Sequence changes in a minibinder against a muconolactone isomerase domain protein

The target was a muconolactone isomerase domain-containing protein from Hyphomicrobiales.

Target sequence: MKFLAIAKLQAPREQLAQYMPKEPAATLKLYVDGILEQFWFAENVGPVFLLSVESAEAARVALATLPLTAANLVVYDLLPLGPLVPLGKLIPAA

Starting binder sequence: SEEEEIARKLAKLKRLLREHERLLRRLKEAMAEAGDDDEIDEFIIDYIAELIRALREMIKELQ

Predicted complex (target, then binder):
């Protein structure tokens, strides 16, 4: 399954700064391990991740390994991606 | 082979490094021109700078 994770910063930059060597390195580990399929940086928002995992719970577990998330300094809004709603419900049953 | 997989991984990481080096340069130029002091954009710049550092270390270890 695919999930878009959109960062919501919960603290000022000064408080986040203590994690800067660790946070991007942890993100890159998720990328190398295949959990993080792609990532972007959205102006005025922060990191945006495309996660390839089995469930929303697996997505939250993966994100919780990131130091800022573990410290409650960042929260990610999760959006499931893919074919929404089985198209069969939109097509009349015989 | 394992050597071919390492080479593909290395090429992918090098491309990612170049992309983020260009992105960082463009973001710094845009913020300097606009006089931008947005705290989130400053966090993004810090993040990308450390990501570049981590990429260089990982590439170095694989070579």
């Amino acid at each position: 399954m695919k999930f878009l994770a959109i960062a919501k910063l919960q603290a000022p930059r000064e408080q986040l700064a203590q994690y800067m060597p660790k946070e991007p390195a942890a993100t890159l580990k998720l990328y190398v391990d295949g959990i993080l399929e792609q990532f972007w940086f959205a102006e005025n928002v922060g990191p945006v991740f495309l996660l390839s995992v089995e469930s929303a719970e697996a997505a939250r577990v993966a994100l919780a390994t990131l130091p800022l998330t573990a410290a409650n300094l960042v929260v990610y809004d999760l959006l499931p991606l893919g074919p929404l709603v089985p198209l069969g419900k939109l097509i009349p049953a015989a | 082979s394992e050597e071919e997989e390492i080479a593909r991984k290395l090429a992918k990481l090098k491309r990612l490094l170049r992309e983020h080096e260009r992105l960082l340069r463009r973001l710094k130029e845009a913020m300097a021109e606009a006089g931008d002091d947005d705290e989130i954009d400053e966090f993004i710049i810090d993040y990308i700078a450390e990501l570049i550092r981590a990429l260089r270390e990982m590439i170095k270890e694989l070579q």

All structures and mutation effects were predicted by computation, not measured.

The first variant was Asp41Ser+Phe43Ile. In the binder's second helix, Asp41 had hydrogen-bonded to the backbone of target Asn44, and Phe43 had rested against target Leu9, Leu16, Met20, Pro47 and Leu68. Predicted binding was on par with the parent sequence, which was retained. Ser41 made no stable contact, and Ile43 reached only target Arg13 and Leu16. The contacts did not explain why these losses were tolerated.

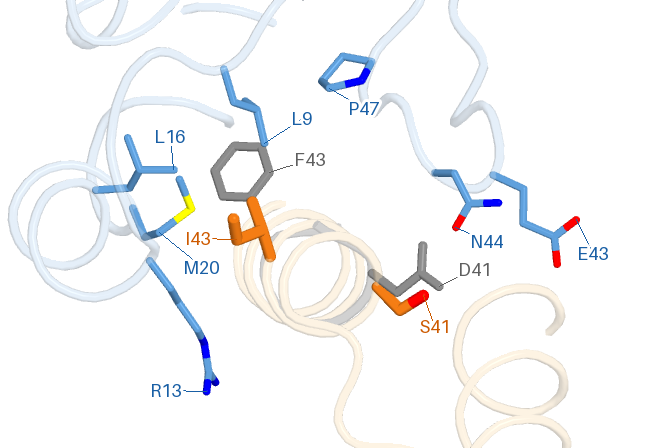
Phe43Ile and Asp41Ser near target Leu9, Arg13, Leu16 and Asn44, with old side chains gray, new ones orange and target residues blue. Each close-up shows one of several predicted models, with close polar atoms joined by dashes; a bond that most other predictions lack is treated as absent in the text.

In Asp38Gly+Glu42Asp+Asp46Asn+Ala54Leu, two mutations replaced salt-bridge partners of target Arg13, Glu42 and Asp46. Loop residue Asp38 had grazed target Asn44, and Ala54 had grazed target Ala25 and Leu28. Predicted affinity fell. Leu54 packed against target Pro24, Ala25 and Leu28, but both salt bridges disappeared, probably because Asp42 was too short and Asn46 was uncharged.

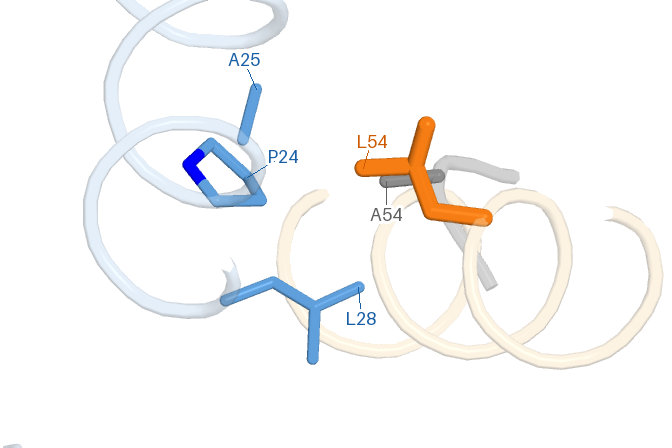
Ala54Leu beside target Pro24, Ala25 and Leu28.

Leu16Ile+Glu50Trp+Ala54Phe altered both helices. Leu16, in the first, had contacted target Tyr31 and Phe39, while Glu50 had lain against target Met20, Pro21 and Pro24, one turn from the small Ala54. The mutations rendered the modelled binder far less sticky. Trp50 kept its predecessor's partners and Phe54 spread over the adjoining helix surface, but Ile16 lost target Phe39. That loss, or crowding by two large rings, may have been responsible.

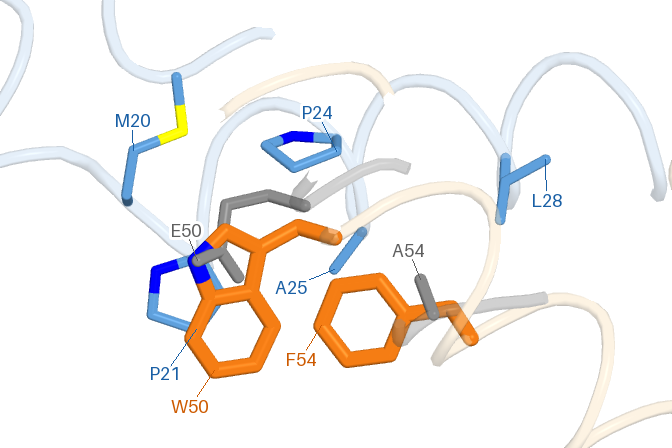
Glu50Trp and Ala54Phe along target Met20, Pro21, Pro24, Ala25 and Leu28.

Glu42Gln+Phe43Met changed a salt-bridge partner of target Arg13 and the ring in the target's hydrophobic patch around Leu9 and Leu16. The variant was predicted to bind much worse. Gln42 had no lasting contact, and Met43 touched only target Arg13. Since an earlier variant had tolerated isoleucine at 43, losing the charge and the packing together may have mattered more than losing the ring.

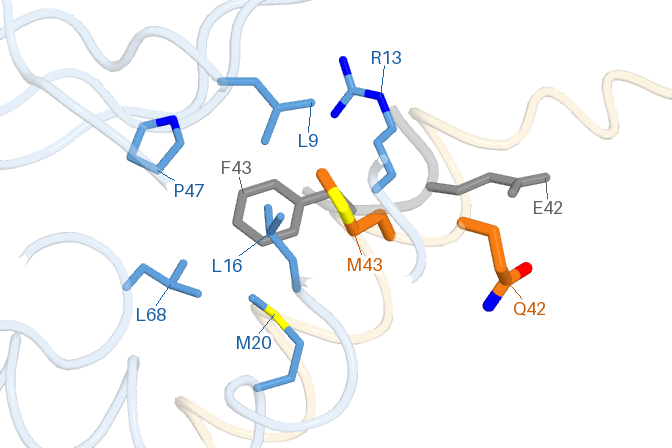
Phe43Met and Glu42Gln with target Leu9, Arg13, Leu16, Met20, Pro47 and Leu68.

Ile40Leu+Asp46Glu+Glu50Ser came next. Ile40 had fitted against target Leu9, Asn44 and Val45, Asp46 had paired with target Arg13, and Glu50 had covered target Met20, Pro21 and Pro24. Weaker binding than the parent sequence was predicted. Ser50 hydrogen-bonded to the backbone of target Met20, but Leu40 left target Leu9 and Val45, and neither Glu46 nor Glu42 paired with target Arg13. Preserving the charge at 46 apparently did not preserve the geometry.

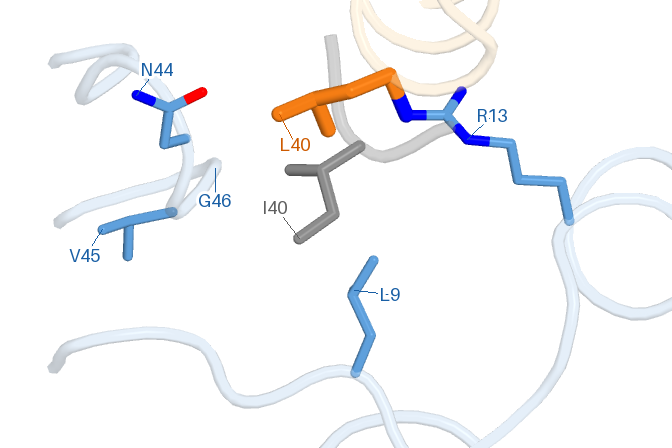
Ile40Leu among target Leu9, Arg13, Asn44 and Val45.

Glu42Ile+Phe43Tyr+Asp46Gln+Leu55Pro replaced both acids paired with target Arg13, the intervening phenylalanine, and a leucine resting on target Leu28. Computed affinity dropped. Tyr43 lay against target Arg13, Leu16, Ala17 and Met20, away from Leu9, Pro47 and Leu68. Binder Asp41 picked up target Arg13, but one salt bridge may not have made up for two. Pro55 still touched target Leu28, although proline tends to disrupt helices.

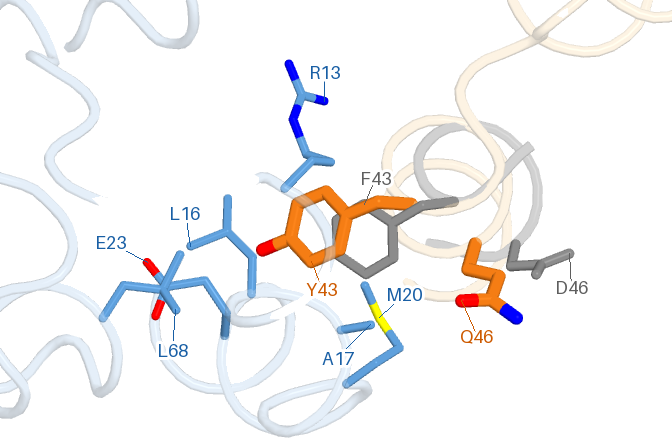
Phe43Tyr and Asp46Gln near target Arg13, Leu16, Ala17 and Met20, with the old binder laid onto the new pose.

Lys12Arg+Leu16Ile affected only the first helix, where both original residues had contacted target Tyr31 and Leu16 had also reached target Phe39. The pair made the binder much less sticky in the prediction. Arg12 held no steady contact, and Ile16 again missed target Phe39. Isoleucine branches closer to the backbone than leucine and may have lacked the shape to span both rings.

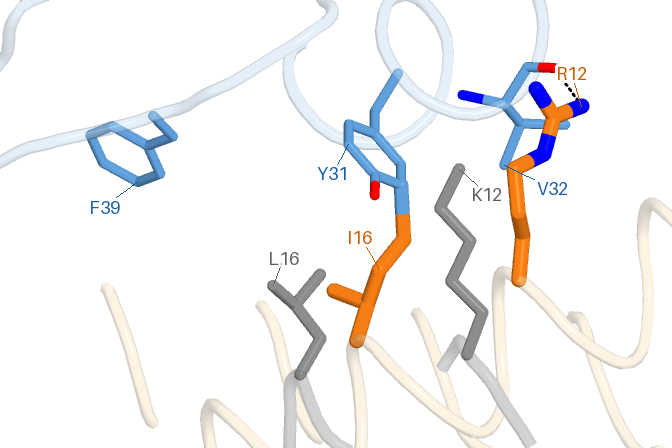
Leu16Ile and Lys12Arg facing target Tyr31, Val32 and Phe39.

Gly35Asn+Ile40Val+Asp41Asn changed a loop glycine with no stable target contact, the isoleucine against target Leu9, Asn44 and Val45, and the aspartate bonded to the backbone of target Asn44. This variant was predicted to bind far better and became the parent sequence. Asn35 stayed off the target, and Val40 kept all of isoleucine's partners. Asn41 retained the backbone bond and added packing and a side-chain hydrogen bond to target Asn44. An amide can both donate and accept hydrogen bonds, and it avoids a negative charge near target Glu43, so Asn41 was a plausible contributor, though it was not tested alone.

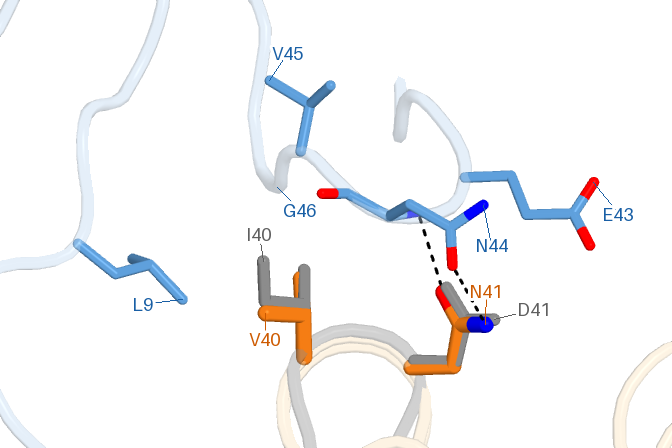
Ile40Val and Asp41Asn beside target Leu9, Glu43, Asn44 and Val45.

His20Phe+Asn41His+Phe43Arg+Ile44Met replaced the binder's contacts with target Phe39 (His20), Asn44 (Asn41), the hydrophobic patch (Phe43), and Phe41 and Gly46 (Ile44). Much weaker binding was predicted. No reliable binding arrangement emerged, so new contacts could not be assigned. Placing arginine at a hydrophobic site near target Arg13 was one possible cause.

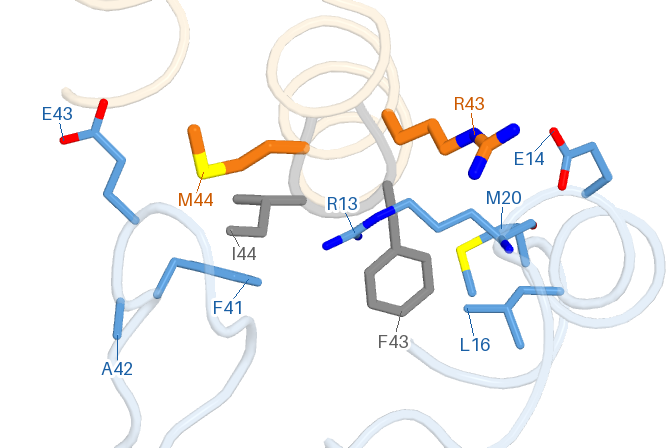
Phe43Arg and Ile44Met with target Arg13, Leu16, Met20 and Phe41.

In Leu13Ile+Asp46Leu+Tyr47Gln+Met58Gln, the original Leu13 had brushed target Tyr31 and Val32, Asp46 had paired with target Arg13, and Met58 had contacted target Leu28 and Val32. Tyr47 had nestled among target Met20, Glu23, Pro24, Phe41 and Pro47 while hydrogen-bonding to target Thr27. Predicted affinity fell steeply, and the binder's placement was again uncertain. Removing a central ring along with a salt bridge probably left too little to anchor it.

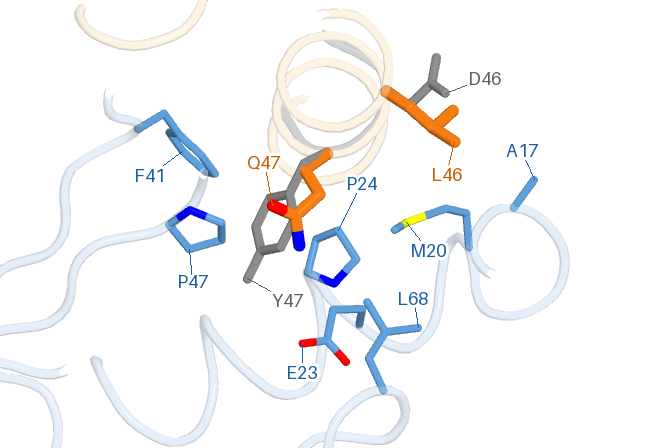
Tyr47Gln and Asp46Leu near target Met20, Glu23, Pro24, Phe41 and Pro47.

Ala30Lys+Glu50Gly changed a first-helix alanine with no persistent target contact and a glutamate lying on target Met20 and Pro24. The mutations rendered the modelled binder stickier, and the variant became the parent sequence. Lys30 formed a salt bridge with target Glu43, while Gly50 only skimmed the target. The new charge pair offered a likely explanation. Less bulk at 50 could also have helped, although the earlier variant with serine there had fared worse.

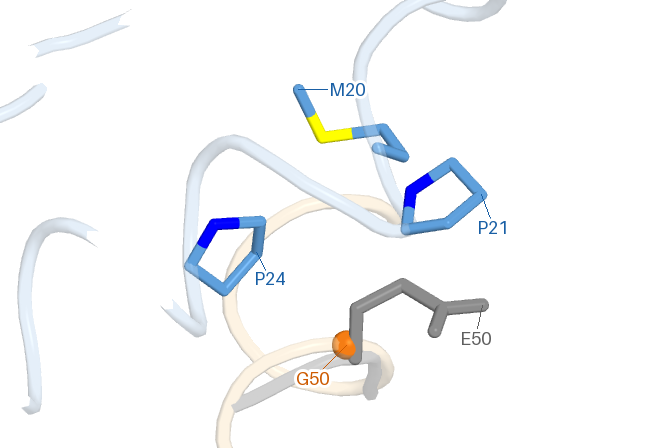
Glu50Gly opposite target Met20, Pro21 and Pro24.

Glu39Tyr+Ile44Met+Asp46Gln replaced a glutamate hydrogen-bonded to the backbone of target Arg13, the isoleucine on target Phe41 and Gly46, and the aspartate paired with target Arg13. The variant was expected to bind far worse. Tyr39 made only glancing contacts, Met44 lost target Gly46, and Gln46 kept only target Met20. Binder Asn41 also lost its hydrogen bonds to target Asn44, suggesting that this end of the helix had shifted.

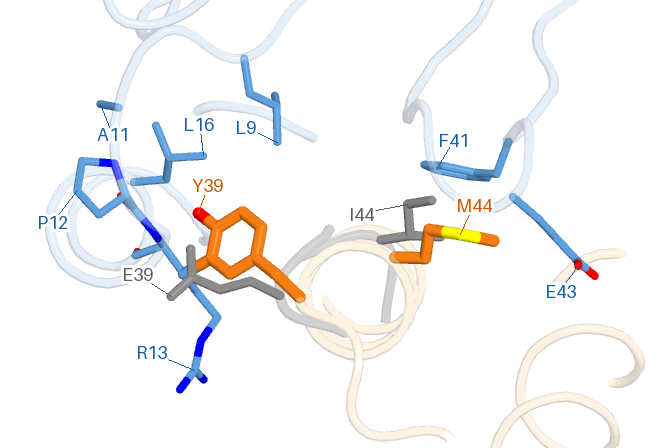
Ile44Met and Glu39Tyr with target Pro12, Arg13 and Phe41.

Leu16Tyr+Lys30His+Phe43Arg+Tyr47Val altered the leucine spanning target Tyr31 and Phe39, the lysine paired with target Glu43, and both aromatic residues of the second helix. Predicted binding was far weaker than that of the parent sequence. The complex was too uncertain for contacts to be read. Neither arginine nor the small valine seemed likely to fill the nonpolar space the rings had occupied.

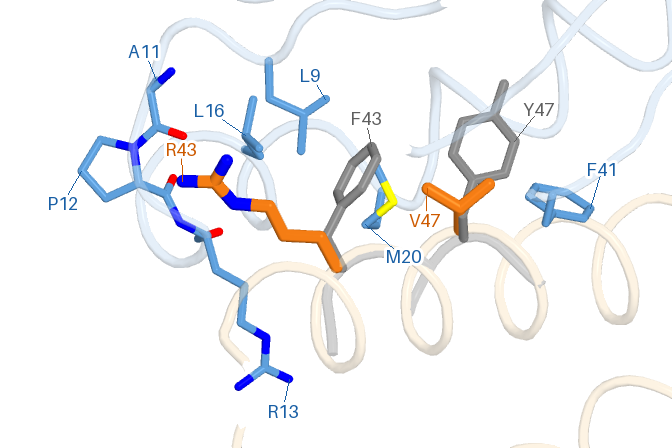
Tyr47Val and Phe43Arg near target Leu9, Arg13, Leu16, Met20 and Phe41, with the variant laid onto the earlier design's pose.

Lys30Trp+Ile44Met+Tyr47Leu changed the partner of target Glu43, the isoleucine on target Phe41 and Gly46, and the tyrosine bonded to target Thr27. Computed affinity declined sharply. Much of the packing survived, but Trp30 could not form a salt bridge and Leu47 had no hydroxyl to offer target Thr27. Binder Glu42 also lost its salt bridge to target Arg13. Nonpolar contact apparently did not substitute for these polar interactions.

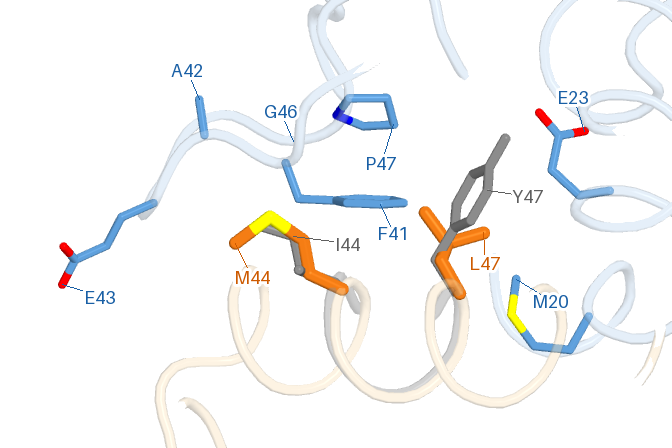
Tyr47Leu and Ile44Met among target Met20, Glu23, Phe41, Gly46 and Pro47.

In Lys9Arg+Leu23Lys+Glu39Asp+Phe43Asp, Lys9 had contacted target Val32, Leu23 had grazed target Phe41, Glu39 had bonded to the backbone of target Arg13, and Phe43 had filled the hydrophobic patch. The mutations left the binder far less sticky in the prediction. Arg9 and Lys23 made only faint contact, and Asp39 made none that lasted. Asp43 formed a salt bridge with target Arg13, but this probably did not repay the vacated patch and the loss of binder Val40's packing on target Leu9 and Val45.

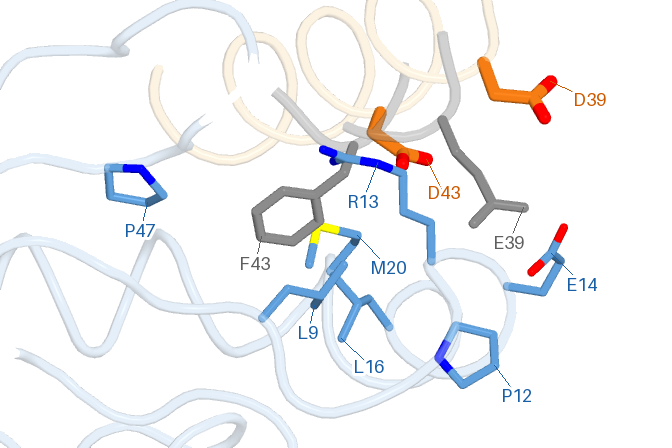
Phe43Asp and Glu39Asp near target Leu9, Pro12, Arg13 and Leu16.

Lys9Leu+His20Gln+Leu51Met+Met58Lys changed residues that had contacted target Val32 (Lys9), Phe39 (His20), Pro24, Leu28 and Phe39 (Leu51), and Leu28 and Val32 (Met58). The variant was predicted to bind better and became the parent sequence. Met51 kept leucine's partners and added target Thr27, Gln20 stayed on target Phe39, and binder Leu13 settled against target Tyr31. Leu9 only brushed target Val32, and Lys58 lost target Leu28. The flexible methionine may have fitted its site more closely, but its effect was not isolated.

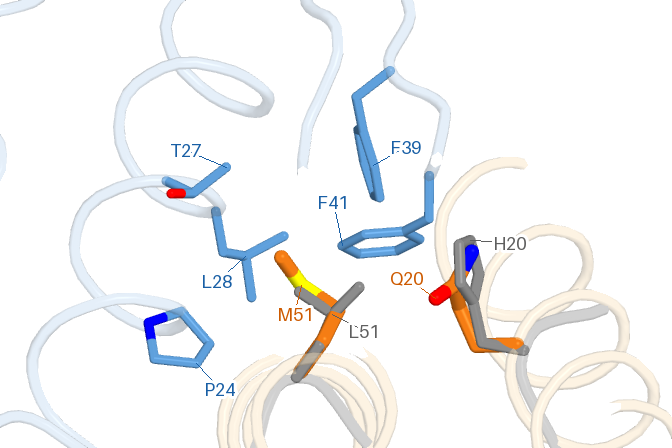
Leu51Met and His20Gln against target Pro24, Thr27, Leu28, Phe39 and Phe41.

This variant was the best overall and was predicted to bind far better than the starting design, with a confidently modelled interface. It carried Lys9Leu+His20Gln+Ala30Lys+Gly35Asn+Ile40Val+Asp41Asn+Glu50Gly+Leu51Met+Met58Lys.

Final binder sequence: SEEEEIARLLAKLKRLLREQERLLRRLKEKMAEANDDDEVNEFIIDYIAGMIRALREKIKELQ

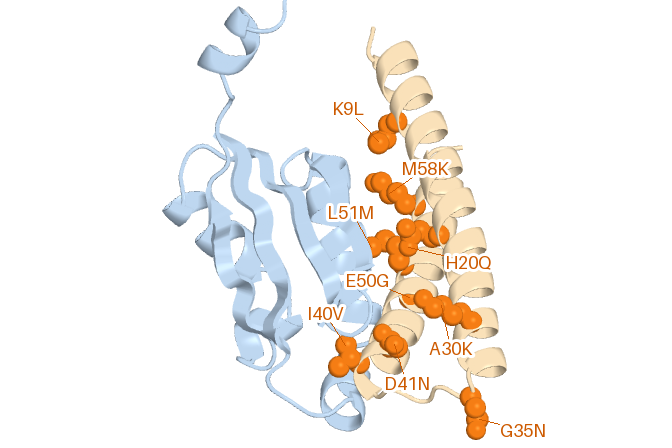
The final complex, with the target pale blue, the binder pale orange and side chains that differ from the start as orange spheres.

The predictions favored a hydrophobic core on the binder's second helix: valine at 40 against target Leu9 and Val45, phenylalanine at 43 in the adjoining patch (isoleucine was tolerated once), isoleucine at 44 on target Phe41, tyrosine at 47 bonded to target Thr27, and methionine at 51 against target Leu28 and Phe39. On the first helix, they favored leucine at 16, spanning target Tyr31 and Phe39. Around this core, they favored Glu39, Glu42 and Asp46 facing target Arg13, an amide at 41 for target Asn44, and a positive charge at 30 for target Glu43.

Predicted binding suffered in variants with a charge at binder position 43, isoleucine at 16, methionine at 44, large residues at 50 and 54, or any replacement of Glu39, Glu42, Asp46 or Tyr47. Because every variant combined mutations, these preferences were inferred from combinations rather than established one residue at a time.